The target is the bacterial Fic (filamentation induced by cAMP) protein, possibly just one domain of it: MVVREKNDLVQWIRFFLNAIAATAEKSTTTLNDILKLKASLEQSMYPALGKRLKAGQAFFTLLFSNPFASSKSVQKITGLSPKAANDLIGKFVELDILKESTGYQRNRIFVFKSYLDLFNKGEKA

The starting design is an 82-residue minibinder with three helices: QSFEEELDEAVNEFLAAMSKVKNRRRTIAIVEMLIRIFKNMVKLNNEAIEDGPPDDIRDAKDEARGFKKAVRKLEAMLKKLQ

Backbone model:
Amino acid sequence: MVVREKNDLVQWIRFFLNAIAATAEKSTTTLNDILKLKASLEQSMYPALGKRLKAGQAFFTLLFSNPFASSKSVQKITGLSPKAANDLIGKFVELDILKESTGYQRNRIFVFKSYLDLFNKGEKA
Amino acid sequence: QSFEEELDEAVNEFLAAMSKVKNRRRTIAIVEMLIRIFKNMVKLNNEAIEDGPPDDIRDAKDEARGFKKAVRKLEAMLKKLQ
Repeated sequence: MVVREKNDLVQWIRFFLNAIAATAEKSTTTLNDILKLKASLEQSMYPALGKRLKAGQAFFTLLFSNPFASSKSVQKITGLSPKAANDLIGKFVELDILKESTGYQRNRIFVFKSYLDLFNKGEKA
Repeated sequence: QSFEEELDEAVNEFLAAMSKVKNRRRTIAIVEMLIRIFKNMVKLNNEAIEDGPPDDIRDAKDEARGFKKAVRKLEAMLKKLQ
């Protein structure tokens, strides 16, 4: 059997689109759920970021508008060097805020998984 | 199957499902959000094409094509809703 390389990004996008469509008429995602998630992650984020806290807050806020990130997108938003941006992303992965898409070895895409999961919690309908 | 083809299938299924959604304001908000996300993905892939290793360029072009097509389809749906 030949093991095929998976394109994890398209699978994350398919998951996201399916969840949105399934809950579009009866959204289970509310402002309250988003605010709870934000507050919870900020509590874990504050002690972990140190001198990068301001940059991390800016990046974190953007993730709610666009849950897919790369090192270059972080550099643009925060003004950080490539190394510092990668370190910041690494912190967010350690905090379980981001999950790496494993489809590519370069220009890697990171996904705000717990945010996307909010859209999937409507399956009770 | 290429990224472009897989994404297009997912987008077509999504648009078909969304055409049946009665809440117009919510449908507009969702489509606008997706357009923003997918436009950013186009930008990221264009940057990879310009600056990336040769091995990555082929995949980045495939993804950029897929996201561009998705944006056009979403924009068309948005116009129908407005």

The site is built around a target helix that presents L9, V10, I13, F16, L17, I20, A21 and A24 as a long hydrophobic strip. Side chains from all three binder helices lie against it, and binder helix 2 continues over a neighbouring target loop that runs from N66 to S70. Binder helix 3 also reaches target Y104, in another loop.

None of these binders has been made or assayed, so every structure and outcome is a prediction. Each step mutates the incumbent, the best design so far, and is compared with it.

Step 1 combines E6D, R26D and F38H. In binder helix 1, E6 rests on target V10; in helix 2, R26 hydrogen-bonds to the backbone of target A24 and F38 lies against target I13. Predicted affinity decreases, and the starting design stays. The variant has no reliable pose. Aspartate cannot donate arginine's hydrogen bond, and histidine is a more polar partner for isoleucine than phenylalanine is, but the effects cannot be separated.

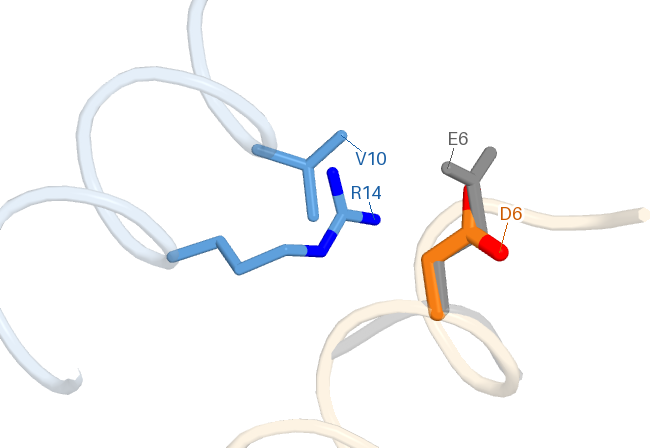
E6D near target V10 and R14, with the variant laid onto the earlier design's pose; the old side chain is gray, the new one orange and target residues blue. The close-ups each come from a single predicted structure, whose polar contacts are dashed; the text follows the consensus of the predictions, so the two can differ.

Step 2, E47D, shortens a helix 2 glutamate that only brushes target K72. Predicted affinity is essentially unchanged, and the mutation is not kept. The aspartate grazes the same lysine, so preserving the charge at a marginal contact probably alters little. A salt bridge appears between binder D59 and target K6, without evident benefit.

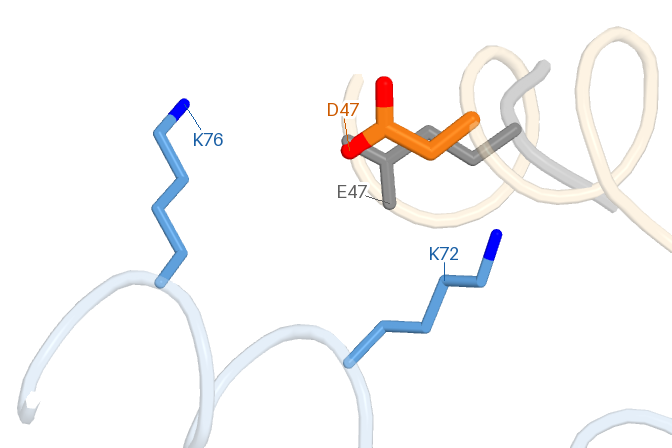
E47D with target K72 and K76.

Step 3 brings together A10G, L34R and D59E. Binder A10 sits against target R14, L34 covers target F16 and L17, and D59 in helix 3 has no consistent partner. The predicted effect is negative, so all three are dropped. No dependable binding mode emerges. A charge in the middle of the hydrophobic strip is a plausible cause, though glycine may also loosen helix 1.

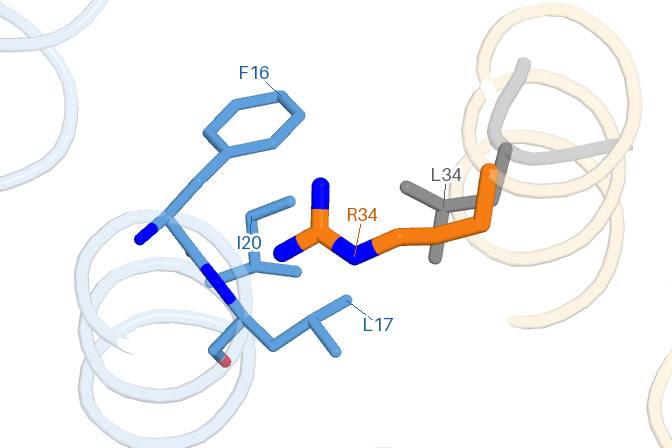
L34R laid onto the earlier design's pose, with target F16, L17 and I20.

Step 4 makes E6G, N40H and E63K, one in each helix. Binder E6 contacts target V10, N40 skims target N66, and E63 hydrogen-bonds to target Y104. Predicted affinity holds level, and the incumbent stays. H40 now packs and hydrogen-bonds with target N66, and K63 lies against target L9 and Y104, while G6 hardly reaches target V10 and R14. Binder L7 also meets target I13, and binder M41 and L44 meet target I109. Gains and losses may be cancelling.

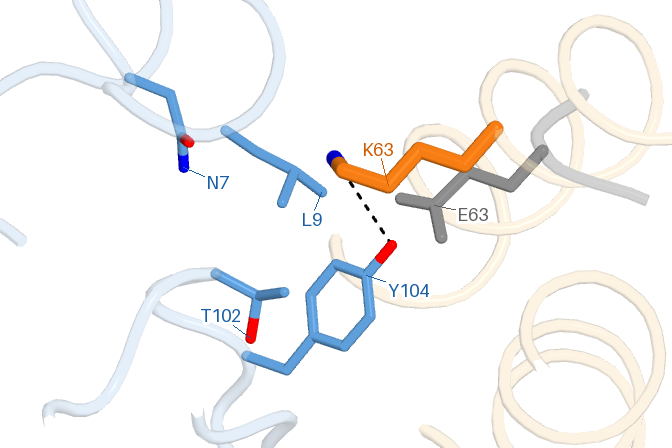
E63K with target N7, L9, T102 and Y104.

Step 5 is R26M alone, replacing the arginine that bonds to the backbone of target A24. Predicted affinity is lower, and arginine is retained. The variant cannot be placed with confidence. Methionine offers a long side chain but no hydrogen-bond donor, which suggests that polar character matters at this end of the strip.

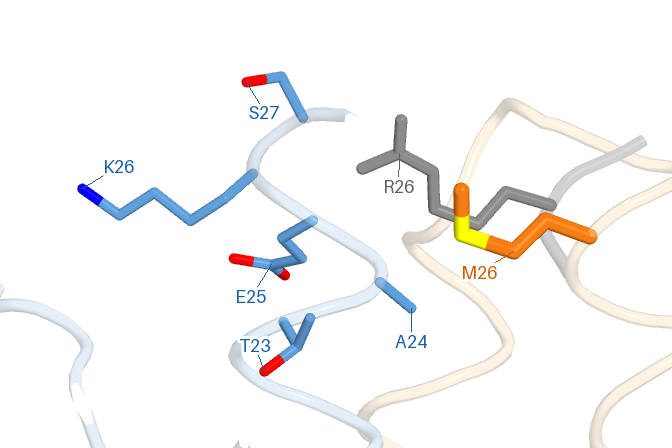
R26M beside target residues T23 to S27.

Step 6 tries R26L with D56Y and E63F. Binder R26 and E63 hydrogen-bond to target A24 and Y104 respectively, and D56 lightly touches target R106. The modelled interface deteriorates, and the set is discarded. There is no trustworthy pose to inspect. Leucine's side chain, like methionine's, cannot bond to the backbone, although the two new aromatics could contribute to the loss.

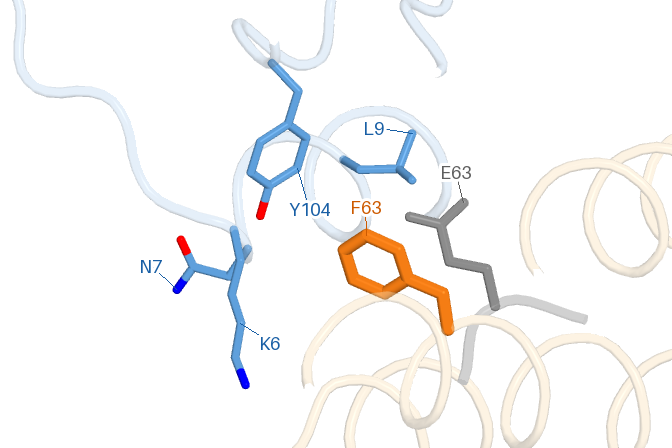
E63F with target K6, N7, L9 and Y104.

Step 7, A60W, enlarges a helix 3 alanine that has no stable contact with the target. The predicted effect is neutral, and alanine stays. The tryptophan finds no lasting partner either, so its bulk apparently buries little useful surface. Elsewhere, binder M41 picks up target L9.

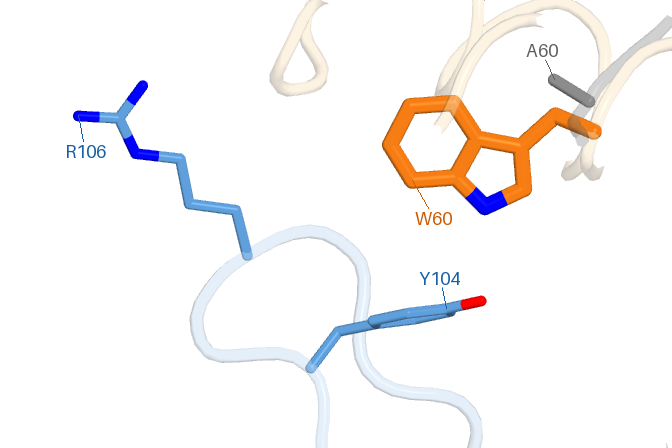
A60W with target Y104 and R106.

Step 8, F67Y, adds a hydroxyl to the helix 3 ring that rests on target I13. Predicted affinity is about the same, leaving the incumbent in place. Tyrosine keeps that contact, and binder L7 gains one with target V10. The ring common to both residues probably does the work.

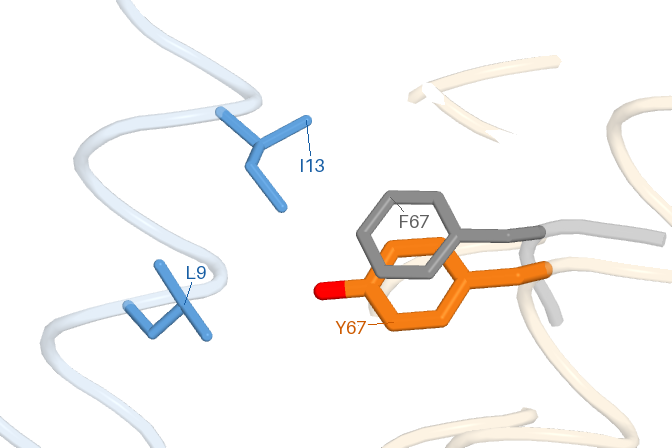
F67Y with target L9 and I13.

In step 9, A17N alters a helix 1 residue just within reach of target A21. The modelled interface neither improves nor deteriorates, and the mutation is left behind. Asparagine makes the same glancing contact, as one might expect at a rim position with room for a polar group.

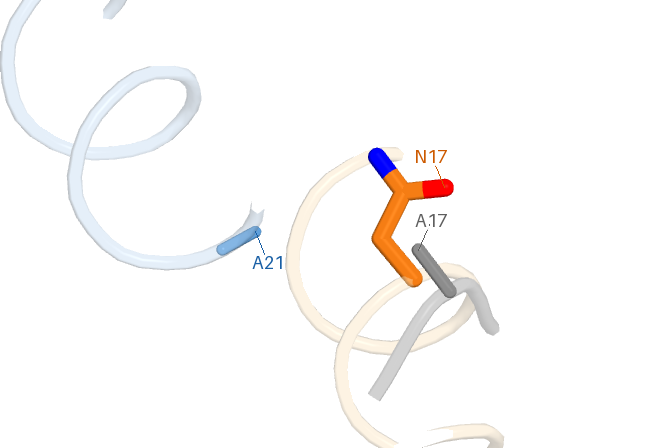
A17N with target A21.

Step 10 combines E6D, F38L and D51E. Binder E6 and F38 lie on target V10 and I13 respectively, and D51, in the loop after helix 2, grazes target K72. Predicted affinity shows no clear change, and nothing is adopted. The pose is too uncertain for contacts to explain this. All three mutations preserve charge or hydrophobicity, which may be why they are tolerated.

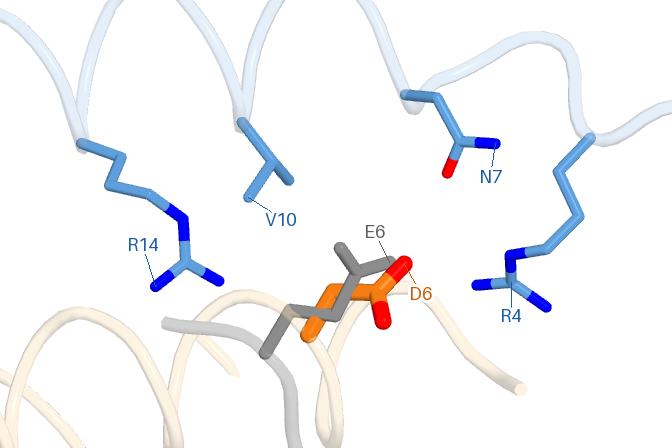
E6D with target R4, N7, V10 and R14.

Step 11, F3W, expands the ring near the start of helix 1 that covers target L9 and V10. Predicted affinity stays where it was, and so does phenylalanine. W3 lies against target K6 and V10 and hydrogen-bonds to that lysine's backbone, but gives up target L9. Binder L7 gains target V10, and binder D59 packs and forms a salt bridge with target K6. This looks like an exchange of contacts of similar worth.

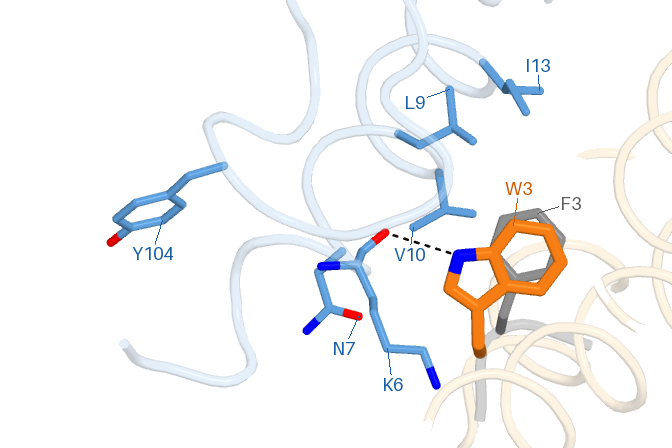
F3W with target K6, L9, V10 and their neighbours.

Step 12 is K43R, at a helix 2 lysine that sits near the like charge of target K76. The predicted effect is negligible, and the incumbent stands. Arginine leaves the two positive charges close together, so any repulsion presumably persists. A new hydrogen bond from binder E6 to target N7 brings no apparent advantage.

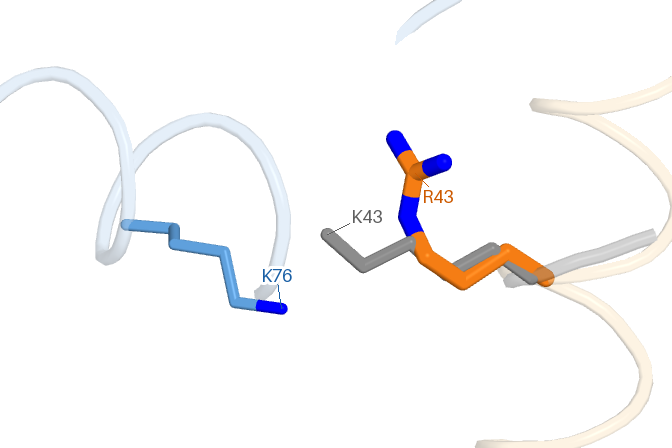
K43R with target K76.

Step 13 makes R26N, E47Q and D56L. Binder R26 holds the backbone of target A24, while E47 and D56 only brush target K72 and R106 respectively. Predicted affinity is comparable to the incumbent's, and the set is not carried forward. No reliable pose is available. Evidently losing R26 does not always carry a predicted cost: asparagine may retain some hydrogen bonding as a donor, or the other mutations may compensate.

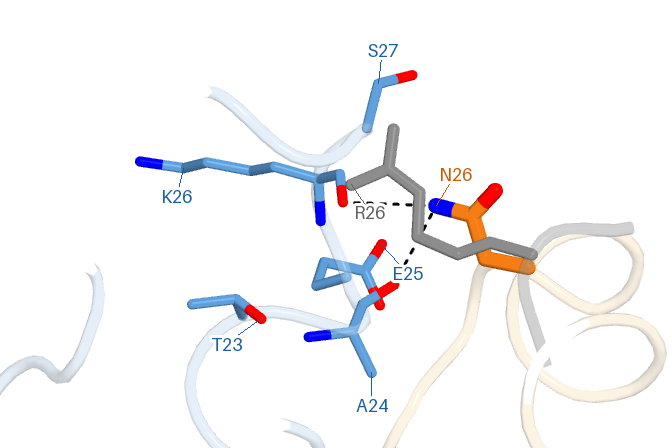
R26N beside target residues T23 to S27.

Step 14, M18R, replaces the helix 1 methionine lying over target A21 and A24. Predicted affinity decreases, so methionine remains. The variant settles into no convincing pose. Two alanines offer a shallow nonpolar surface, which probably cannot repay the cost of stripping water from a guanidinium group.

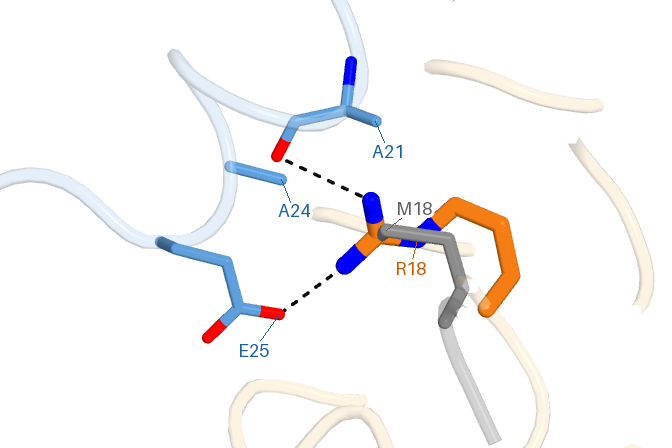
M18R with target A21, A24 and E25.

Step 15, I30L, swaps isomers where helix 2 meets target I20 and A24. There is no appreciable shift in predicted affinity, and isoleucine is kept. Leucine touches both residues too, and binder M33 joins in on target I20. The patch seems to accept either aliphatic shape.

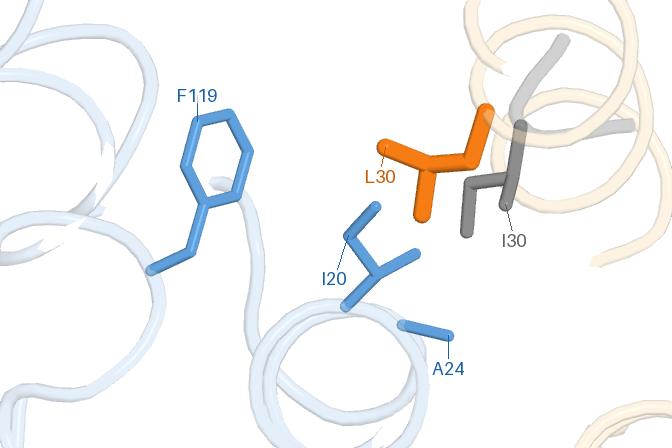
I30L with target I20, A24 and F119.

Step 16, E6L, removes the charge from the helix 1 residue resting on target V10. The predicted effect is neutral, and the incumbent is unchanged. Leucine keeps the contact, and binder L7 also settles on that valine. The position may be too exposed to reward extra hydrophobicity.

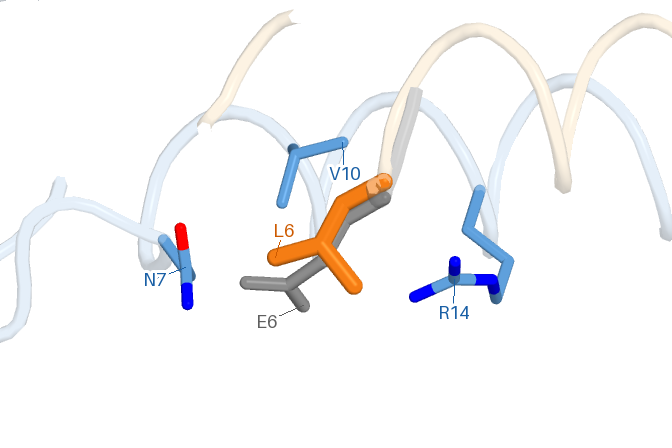
E6L with target N7, V10 and R14.

Step 17 groups L7V, M18Q and E47Q. Binder L7 skims target V10 and I13, M18 covers target A21 and A24, and E47 grazes target K72. Predicted affinity is lower, and the three are set aside. With the pose unresolved, the cause is uncertain. A polar residue at binder position 18 would fit the result for M18R, but the shorter valine, a poorer helix former, could also matter.

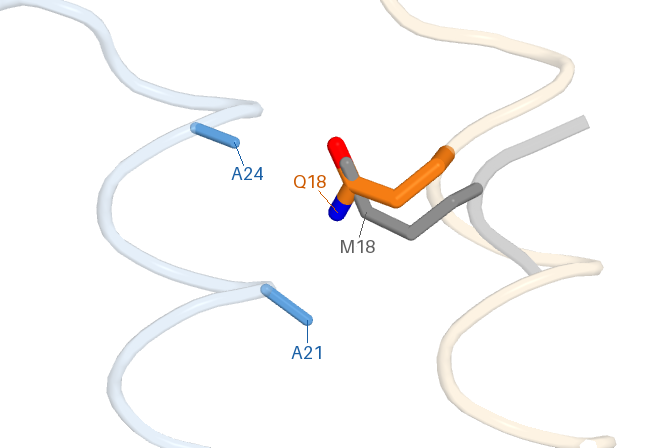
M18Q with target A21 and A24.

Step 18 changes successive turns of helix 2 with I37W, M41Y and N45L. Binder I37 contacts target F16, N66, P67 and F68, M41 touches target F68, and N45 has no regular partner. Predicted affinity increases greatly, and this variant becomes the incumbent.

W37 keeps target F16, P67 and F68, extends to target Y115, L116 and F119, and hydrogen-bonds to the backbone of target S65. Y41 lies on target F68 and I109 and hydrogen-bonds to target S101, while L45 reaches target Y104 and I109. Binder L44 now meets target F68, A69 and I109, although binder F38 loses target I13. The likely gain is a broad hydrophobic seam beside the original strip, in which both new aromatics also find partners for their polar groups. Since the three mutations arrive together, the credit belongs to the set.

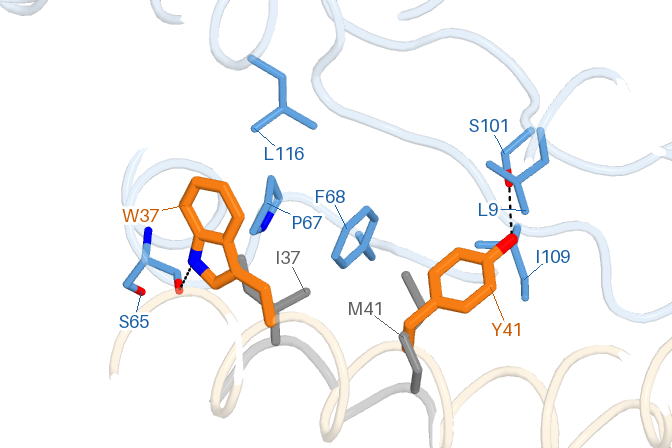
I37W and M41Y with target residues including S65, P67, F68, S101, I109 and L116.

Step 19 applies E63K to this new incumbent, replacing the helix 3 glutamate that hydrogen-bonds to target Y104. The modelled interface improves by a large margin, and the mutation is kept.

K63 lies against target L9, presumably through its methylene chain, and binder D59 takes over the hydrogen bond to target Y104. Binder L7 gains target I13, and binder N40 bonds to target N66. In exchange, binder L45 leaves target Y104, and binder P53 and D56 lose their contacts with target R106. Lysine may let helix 3 seat more favourably while easing repulsion among its acidic residues. The same mutation reaches target L9 in step 4 with no net predicted gain, so either E6G and N40H mask its benefit there, or the benefit depends on the remodelled helix 2.

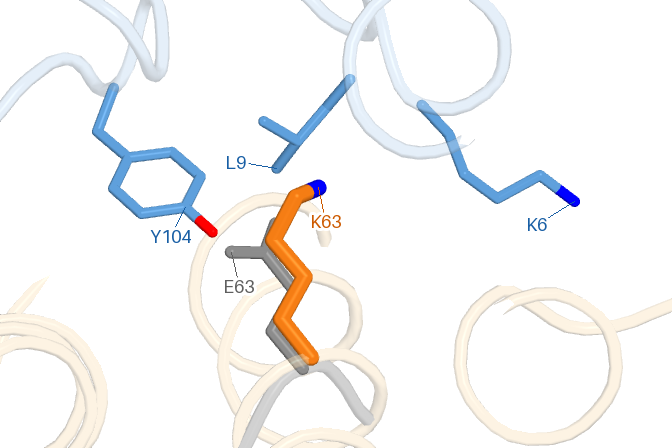
E63K with target K6, L9 and Y104.

The best design overall carries I37W, M41Y, N45L and E63K, with a confidently modelled interface and far higher predicted affinity than the start. Its sequence is: QSFEEELDEAVNEFLAAMSKVKNRRRTIAIVEMLIRWFKNYVKLLNEAIEDGPPDDIRDAKDKARGFKKAVRKLEAMLKKLQ

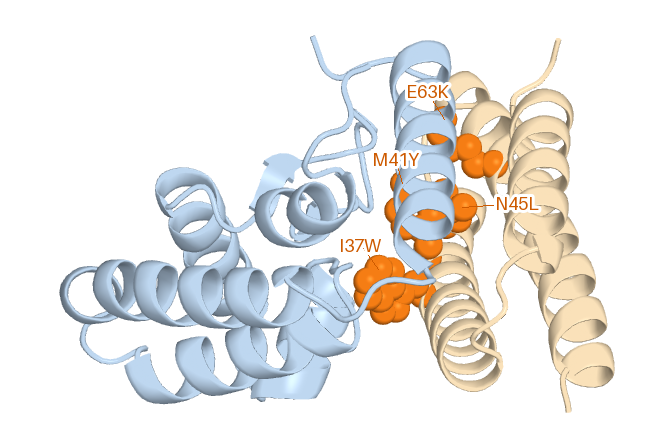
The whole final complex, with the target pale blue, the binder pale orange and the side chains that differ from the start as orange spheres.

The predictions favor a binder that covers both the target's helical strip and the adjoining surface around target F68 and I109. Along the strip, binder F3, L7, F14, M18, I30, L34 and F67 supply nonpolar side chains, and similar replacements at positions 3, 30 and 67 make little difference. On the adjoining surface, the favored combination is large aromatics able to hydrogen-bond at binder positions 37 and 41, backed by leucines at 44 and 45. In that setting, lysine is preferred to glutamate at position 63, with binder D59 engaging target Y104.

Polar contacts line the edges of the final model. Binder R26 bonds to the backbone of target A24 and K26, while acidic residues meet the target's basic ones: binder E6 with target K6, E9 and E13 with target R14, D51 with target R106, and D55 and D56 with target R4.

The predictions argue against a charge at binder position 18 and a nonpolar residue at 26. Less certainly, because the evidence comes from combined mutations, they also disfavor glutamine at 18 and arginine at 34. Conservative changes at the rim and bulk that finds no partner offer little; what the predictions favor is a side chain that reaches more of the target's nonpolar surface while keeping its own polar groups satisfied.